The target is a homeodomain-like protein from Gigaspora.

Target sequence: MSTNSQNVKGPWSSDEDSLLLNSLEEILQSAQQNKKSPQISWTAVARKVQTRSSKQCRERYINHLDCTIKKGPLTEEEQNLIRRLLRKTTSYASIASKLPGRTPLQVKNFIYREKSKESERIKSQMSISNIVNSINR

Starting binder: MVEAIVRAVRSMSDEDFAEFARAVVRRFERSPDGRALKRRFIRRARRRGVANPEVAFIRLSIVLHYARRGEPRRAARALERLVRYLS

Predicted complex (target, then binder):
């Protein structure tokens, strides 16, 4: 069992990332030798990593360690495409499929930043409204 | 690309090997579509009879991981493992 009641939380260390990637290689090589599909058993990976759940291992790989991922901030073109696609769907995975090299997490983080900016704009307008109201009273 | 990688590994000092690994990283970072690059890598590995092209790609990912973190000896060992698997 990889769990004692809680798995480790917080940022992944370099050693954890290395262990994850090496564990993944071992699992995939073992699957081929046993004539299984090359599908990844994240439960088996997590058993080797020991400190993170299968969900945590999968998310770390898919969102951060997969070398096909574009690093760095979204370009203006990518941001505009996400905004257009949000009119049609709220699925982060569907949107990310239209952005080569970008992950659903990168899309989600952008959308959350956009929502946060809108929330701050509304709070600022409410604060201004309160000031105007106090002046007029 | 496989033959070039094998020849490069056999002829390099550790320092040259680390710079080669960084060059491979930069190529992935400059690629407009890393998923297309992966697909081409997988297709070429299959044509060469590689037993499990996905394992080969994970070994490439490990090389890139160590190269990005500035661990040239580990990147070099990972690249040798990849090259042996592609042979």
């Amino acid at each position: 069992m990889s769990t004692n009641s809680q798995n480790v939380k917080g940022p992944w260390s370099s050693d954890e990332d290395s262990l994850l990637l090496n564990s993944l290689e071992e699992i995939l090589q073992s699957a081929q030798q046993n004539k299984k599909s090359p599908q990844i058993s994240w439960t088996a990976v997590a058993r080797k990593v020991q400190t993170r759940s299968s969900k945590q291992c999968r998310e770390r790989y898919i969102n951060h360690l997969d070398c096909t991922i574009k690093k760095g901030p979204l370009t203006e073109e990518e941001q505009n495409l996400i905004r257009r696609l949000l009119r049609k769907t709220t699925s982060y995975a569907s949107i990310a499929s239209k952005l080569p090299g970008r992950t659903p997490l990168q899309v989600k983080n952008f959308i959350y930043r956009e929502k946060s900016k809108e929330s701050e704009r509304i709070k600022s307008q409410m604060s201004i409204s309160n000031i105007v109201n106090s002046i007029n009273r | 690309m496989v033959e070039a990688i094998v020849r490069a590994v056999r002829s390099m000092s550790d320092e040259d090997f680390a710079e080669f690994a960084r060059a491979v990283v930069r190529r992935f970072e400059r690629s407009p579509d890393g998923r297309a690059l992966k697909r081409r890598f997988i297709r070429r590995a299959r044509r060469r009879g590689v037993a499990n092209p996905e394992v080969a790609f994970i070994r490439l990912s490990i090389v890139l991981h160590y190269a990005r973190r500035g661990e040239p000896r580990r990147a070099a060992r990972a690249l040798e493992r990849l090259v042996r698997y592609l042979s």

All structures are computed rather than measured, as is every verdict on whether a mutation strengthens, weakens or maintains binding.

## Candidate 1

K38R/E54V/F57M/R59Q alters binder residues that touch the target's Thr68 (Lys38), Leu28 (Glu54, faintly), Cys67 and Thr68 (Phe57), and Glu25 and Gln29 (Arg59). The set is expected to hurt binding. No reliable complex emerges, so the cause is unresolved.

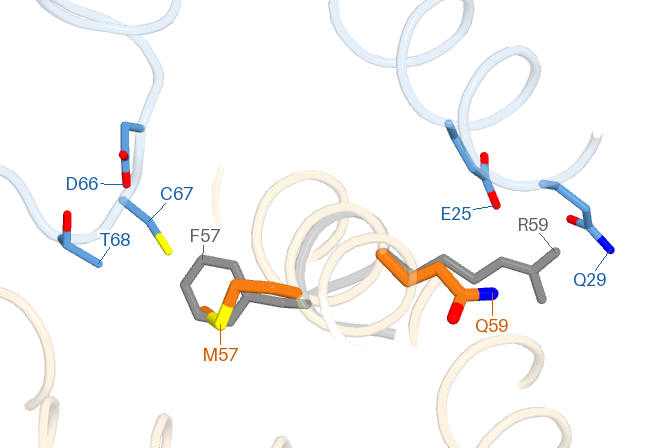
F57M and R59Q overlaid on the earlier pose near target Glu25, Gln29, Cys67 and Thr68, with old side chains gray, new ones orange and target residues blue. Only one of the repeated predictions is pictured each time, with dashes for its possible hydrogen bonds; some don't hold up in repeat predictions, and the text doesn't count them.

## Candidate 2

D33S/R35A/I62M/R81G replaces Asp33, which rests on target Pro100; Arg35, hydrogen-bonded to target Arg102's backbone; Ile62, against target Leu21, Asn22 and Glu25; and Arg81, salt-bridged to that glutamate. These mutations are expected to hurt. The placement becomes uncertain, and no single change can be blamed.

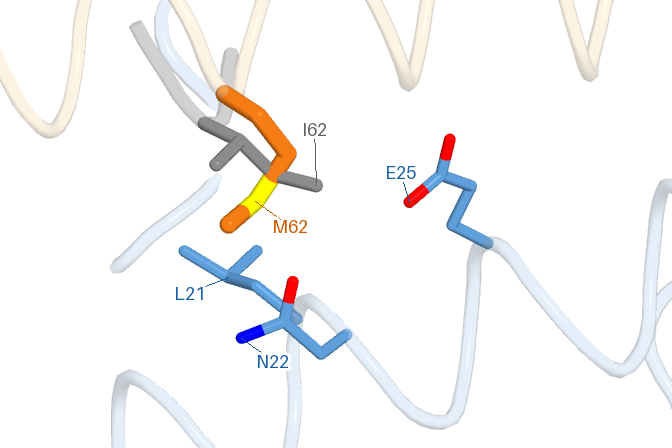
I62M overlaid on the earlier pose beside target Leu21, Asn22 and Glu25.

## Candidate 3

In S31K/I62A/L64M/H65R, Ile62 changes alongside residues that graze target Lys70 (Ser31), contact target Cys67 (Leu64) and cover target Asp17, Ser18 and Leu21 (His65). The combination is expected to hurt greatly. Without a dependable pose, lost nonpolar packing at binder position 62 is only one possible explanation.

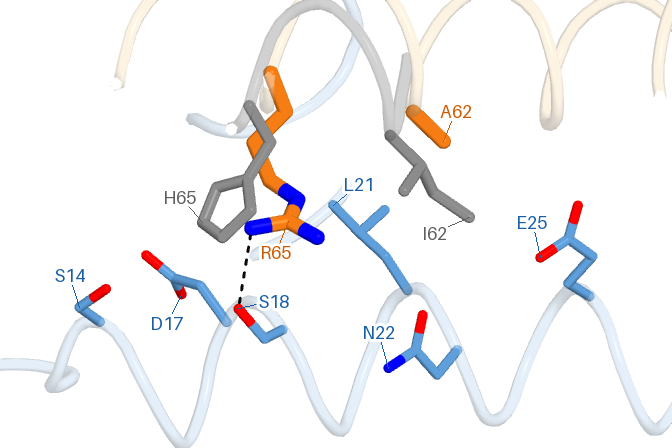
H65R and I62A near target Asp17, Ser18, Leu21 and Glu25.

## Candidate 4

F28L/R59G/S61E/R81Q changes binder Phe28, which lies against target Cys67, Ser61, which skims it, and the arginines paired with target Glu25. It is expected to hurt badly, and its docking is unclear. Removing positive charge while adding a glutamate may be unfavorable near this acidic residue.

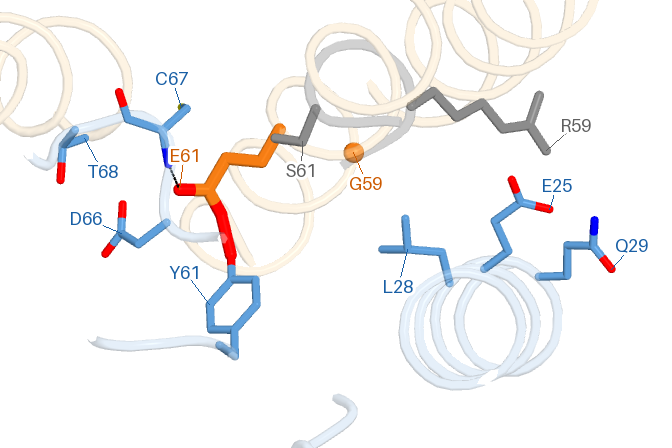
S61E and R59G near target Glu25, Gln29, Tyr61 and Cys67.

## Candidate 5

I62V/L64F/E71H/Y85Q revisits binder Ile62 and Leu64, plus Glu71 and Tyr85, which brush target Ser14 and Gln29, respectively. Together they are expected to hurt substantially. No convincing complex forms, though phenylalanine might crowd target Cys67.

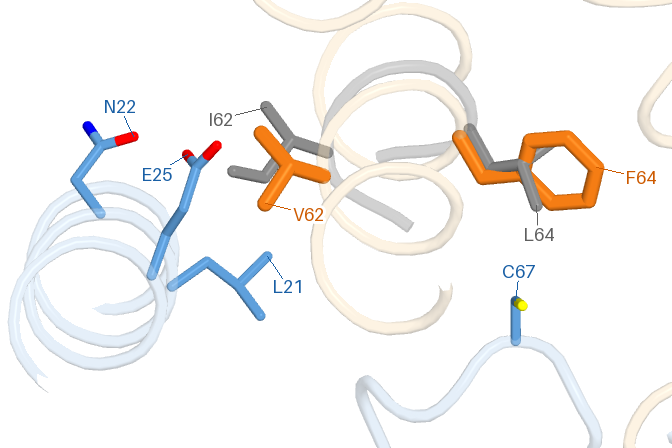
I62V and L64F beside target Leu21, Asn22, Glu25 and Cys67.

## Candidate 6

F28V/E54N/F57G/H65F replaces the binder's phenylalanines on target Cys67, Glu54 near target Leu28, and His65, which hydrogen-bonds to target Ser18. This is expected to hurt severely. The pose is indeterminate; stripping aromatic cover from the cysteine could contribute, as could glycine destabilizing the binder's fourth helix.

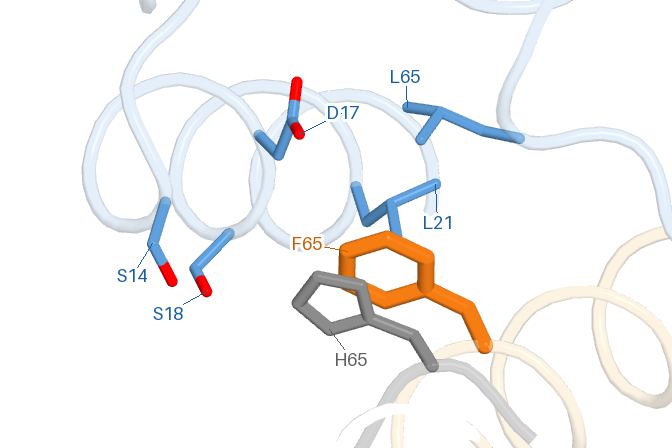
H65F near target Asp17, Ser18 and Leu21.

## Candidate 7

R81H alone replaces the binder's Arg81, a salt-bridge partner of target Glu25. The swap is expected to hurt. Histidine still touches the glutamate, but the bridge disappears, as does binder Tyr66's hydrogen bond to target Asn22. A shorter, mostly neutral side chain probably compensates poorly in this setting.

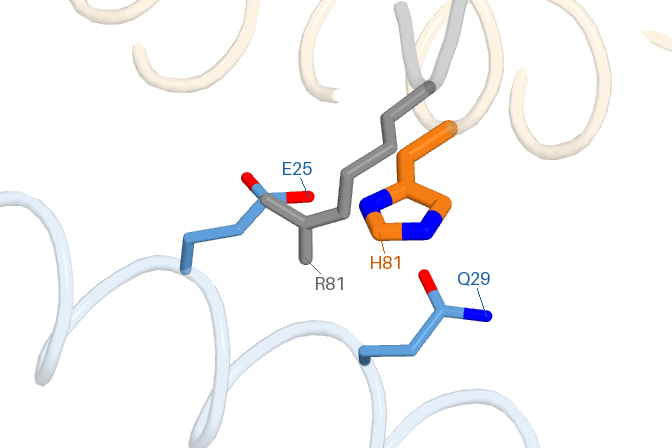
R81H near target Glu25 and Gln29, with the old binder overlaid on the new pose.

## Candidate 8

N52R lengthens a binder loop residue that sits against target Gln32. Arginine here is expected to hurt. No trustworthy pose results, but its bulk and charge may suit the neighborhood of target Lys35 and Lys36 poorly.

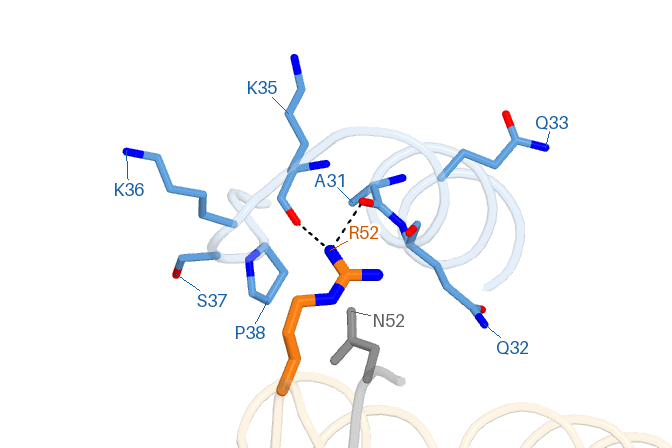
N52R near target Gln32, Lys35, Lys36 and Pro38.

## Candidate 9

R69L replaces the binder arginine resting on target Ser14. It is expected to help, and the candidate becomes the working design. Leucine keeps the same contact, so the contacts do not explain the gain; a compact, uncharged, helix-friendly residue may simply fit better.

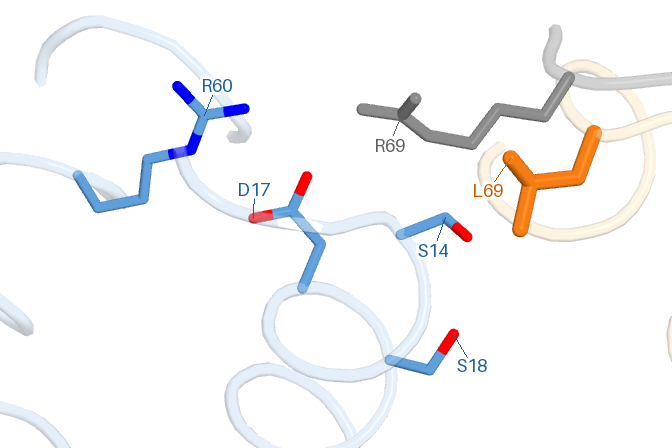
R69L near target Ser14, Asp17, Ser18 and Arg60.

## Candidate 10

Y85L removes a binder tyrosine that, in the working design, hydrogen-bonds to target Gln32. The mutation is expected to hurt. Leucine only grazes target Glu25, and it likely suffers from lacking tyrosine's reach and hydroxyl group.

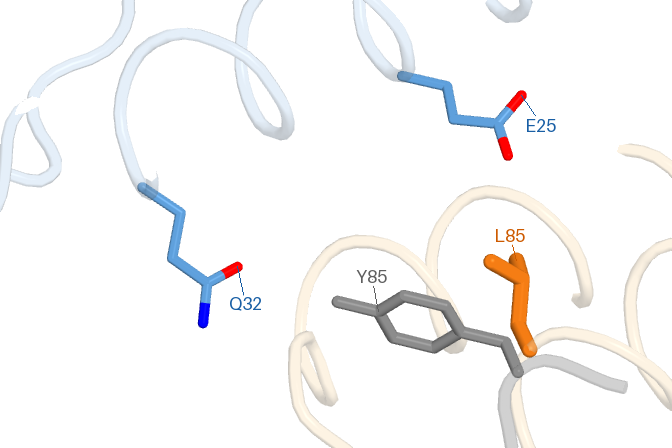
Y85L near target Glu25 and Gln32.

## Candidate 11

R81H returns, now alongside binder Leu69, with Arg81 still salt-bridged to target Glu25. This time it is expected to hurt considerably. Histidine hydrogen-bonds to the glutamate, but binder Ile58 and Arg59 no longer pack against it. The new bond apparently cannot make up for the lost charge pairing and packing.

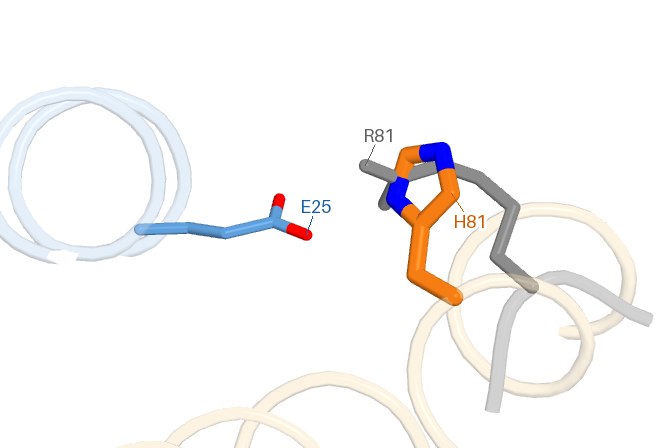
R81H beside target Glu25.

## Candidate 12

P32A/D33L/G34Y/I62S changes binder Pro32, whose backbone bonds to target Lys70; Asp33 and Gly34, which lightly touch target Pro100 and Thr68, respectively; and Ile62, on target Leu21. The group is expected to hurt markedly. With no credible pose, both a distorted binder loop and lost nonpolar contact remain plausible causes.

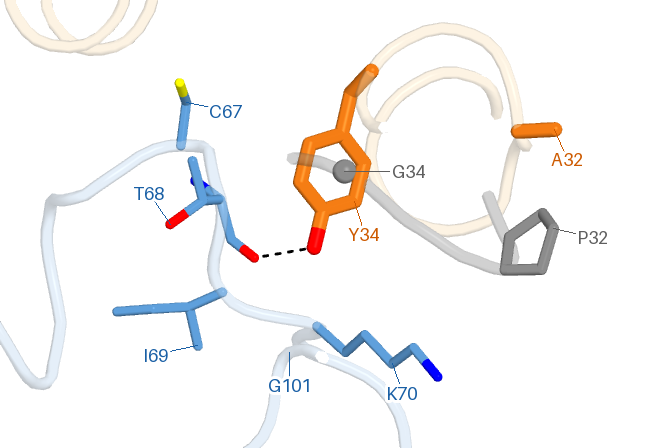
G34Y and P32A near target Cys67, Thr68, Ile69 and Lys70.

## Candidate 13

R44A/R59Y/H65G/Y66F replaces Arg44, which has no stable target contact; Arg59, bonded to target Glu25 and Gln29; His65, bonded to target Ser18; and Tyr66, bonded to target Asn22. The set is expected to help and becomes the working design.

The binder shifts. Its Tyr59 lies on target Leu28 while keeping the Gln29 hydrogen bond, and its Phe66 covers target Ser18, Leu21 and Asn22. Binder Gly65 makes little contact, while binder Ser61 gains a hydrogen bond to target Cys67's backbone. Glycine may make room for aromatic packing on the leucines, although no mutation is isolated.

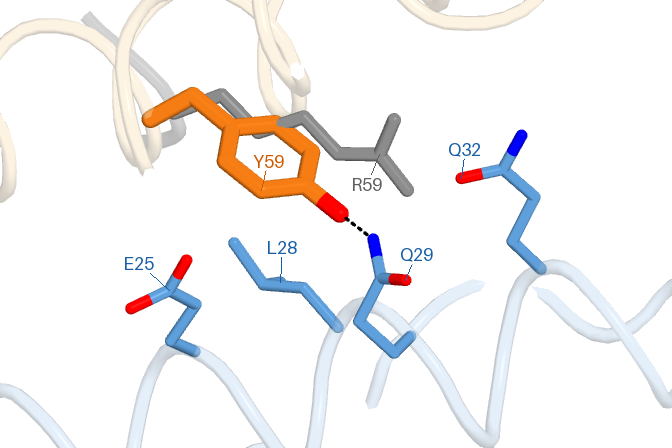
R59Y near target Glu25, Leu28, Gln29 and Gln32, with the old binder overlaid on the new pose.

## Candidate 14

S31A/V55T/I58L/R81H alters Ser31, now without a lasting target contact; Val55, on target Leu28 and Pro38; Ile58, also on that leucine; and Arg81, on target Glu25 and Gln29. Binding is expected to stay about the same, and the working design is retained. Binder Thr55 loses target Leu28, binder Leu58 adds target Ile40 and Tyr61, and binder His81 hydrogen-bonds to target Glu25. Gains and losses may cancel.

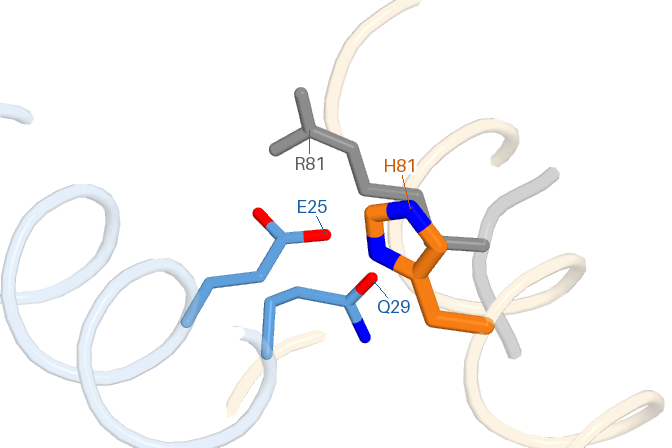
R81H beside target Glu25 and Gln29.

## Candidate 15

P32R/N52D/L64V/R81H changes Pro32, which no longer holds the target steadily; Asn52, skimming target Ser37 and Pro38; Leu64, on target Cys67; and Arg81, paired with target Glu25. The combination is expected to help and is carried forward.

Binder Arg32 forms a salt bridge with target Glu77 and a backbone hydrogen bond with target Lys70, while binder Glu29 engages target Lys70 and Lys71. Binder Val64 keeps the cysteine contact, Asp52 stays marginal, and His81 hydrogen-bonds to target Glu25. The added anchoring may drive the gain, but the mutations are not tested separately in this background.

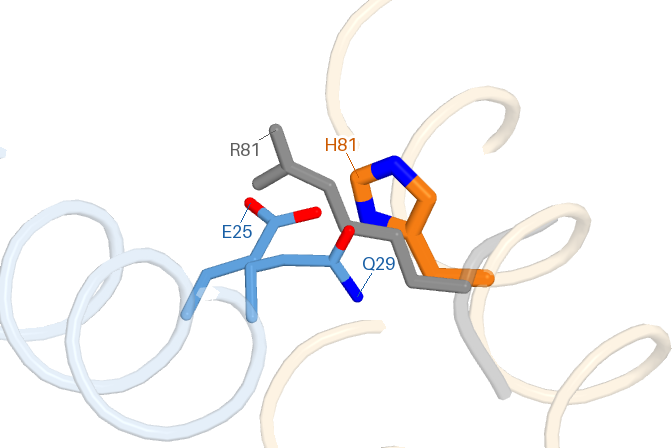
R81H near target Glu25 and Gln29, with the old binder overlaid on the new pose.

## Candidate 16

V55F enlarges the binder residue touching target Leu28 and Pro38. The larger side chain is expected to hurt. It adds contact with target Gln32, but binder Glu29 loses its hold on target Lys70 and Lys71. The ring may nudge the binder enough to loosen that distant site.

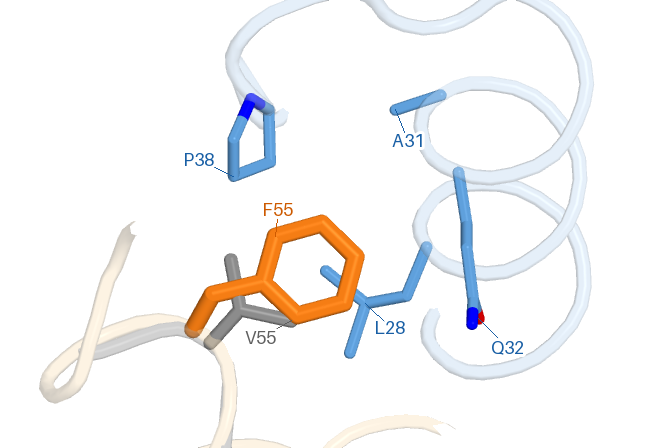
V55F among target Leu28, Ala31, Gln32 and Pro38.

## Final design

Candidate 15 is the best overall, with predicted binding far better than the start's. It carries P32R/R44A/N52D/R59Y/L64V/H65G/Y66F/R69L/R81H.

Final sequence: MVEAIVRAVRSMSDEDFAEFARAVVRRFERSRDGRALKRRFIRAARRRGVADPEVAFIYLSIVVGFARLGEPRRAARALEHLVRYLS

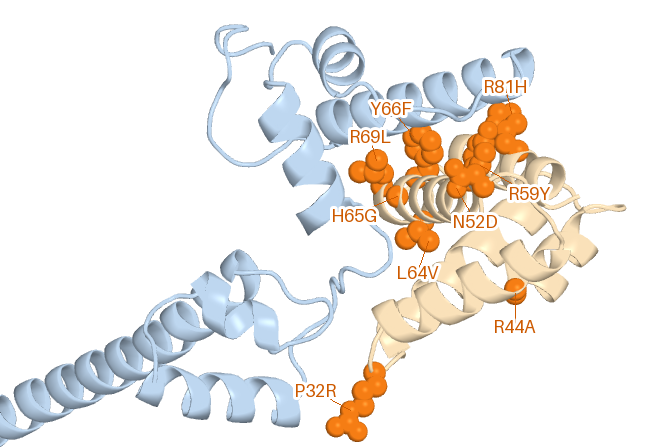
The final complex, with the target pale blue, the binder pale orange and side chains that differ from the start as orange spheres.

The predictions favor nonpolar cover along the target's helix: binder Leu69 over Ser14 and Ser18, Phe66 and Ile62 over Leu21, and Val55, Ile58 and Tyr59 over Leu28. The target's Cys67 and Thr68 form a second patch, served by binder Phe28 and Phe57, with the smaller Ser61 and Val64 also on the cysteine. Polar partners complete the interface: binder Arg32 for target Glu77, binder Glu29 for the backbone around target Lys71, binder Arg77 and His81 for target Glu25, and binder tyrosines 59 and 85 for target Gln29 and Gln32.

The predictions disfavor arginine at binder position 52, phenylalanine at 55 and leucine at 85. Every candidate replacing binder Ile62, Phe28 or Phe57 also fares worse, though always with other mutations present. Histidine at binder position 81 depends on context: it is expected to hurt alone in the earlier designs, yet appears tolerated among other mutations after the pose shifts.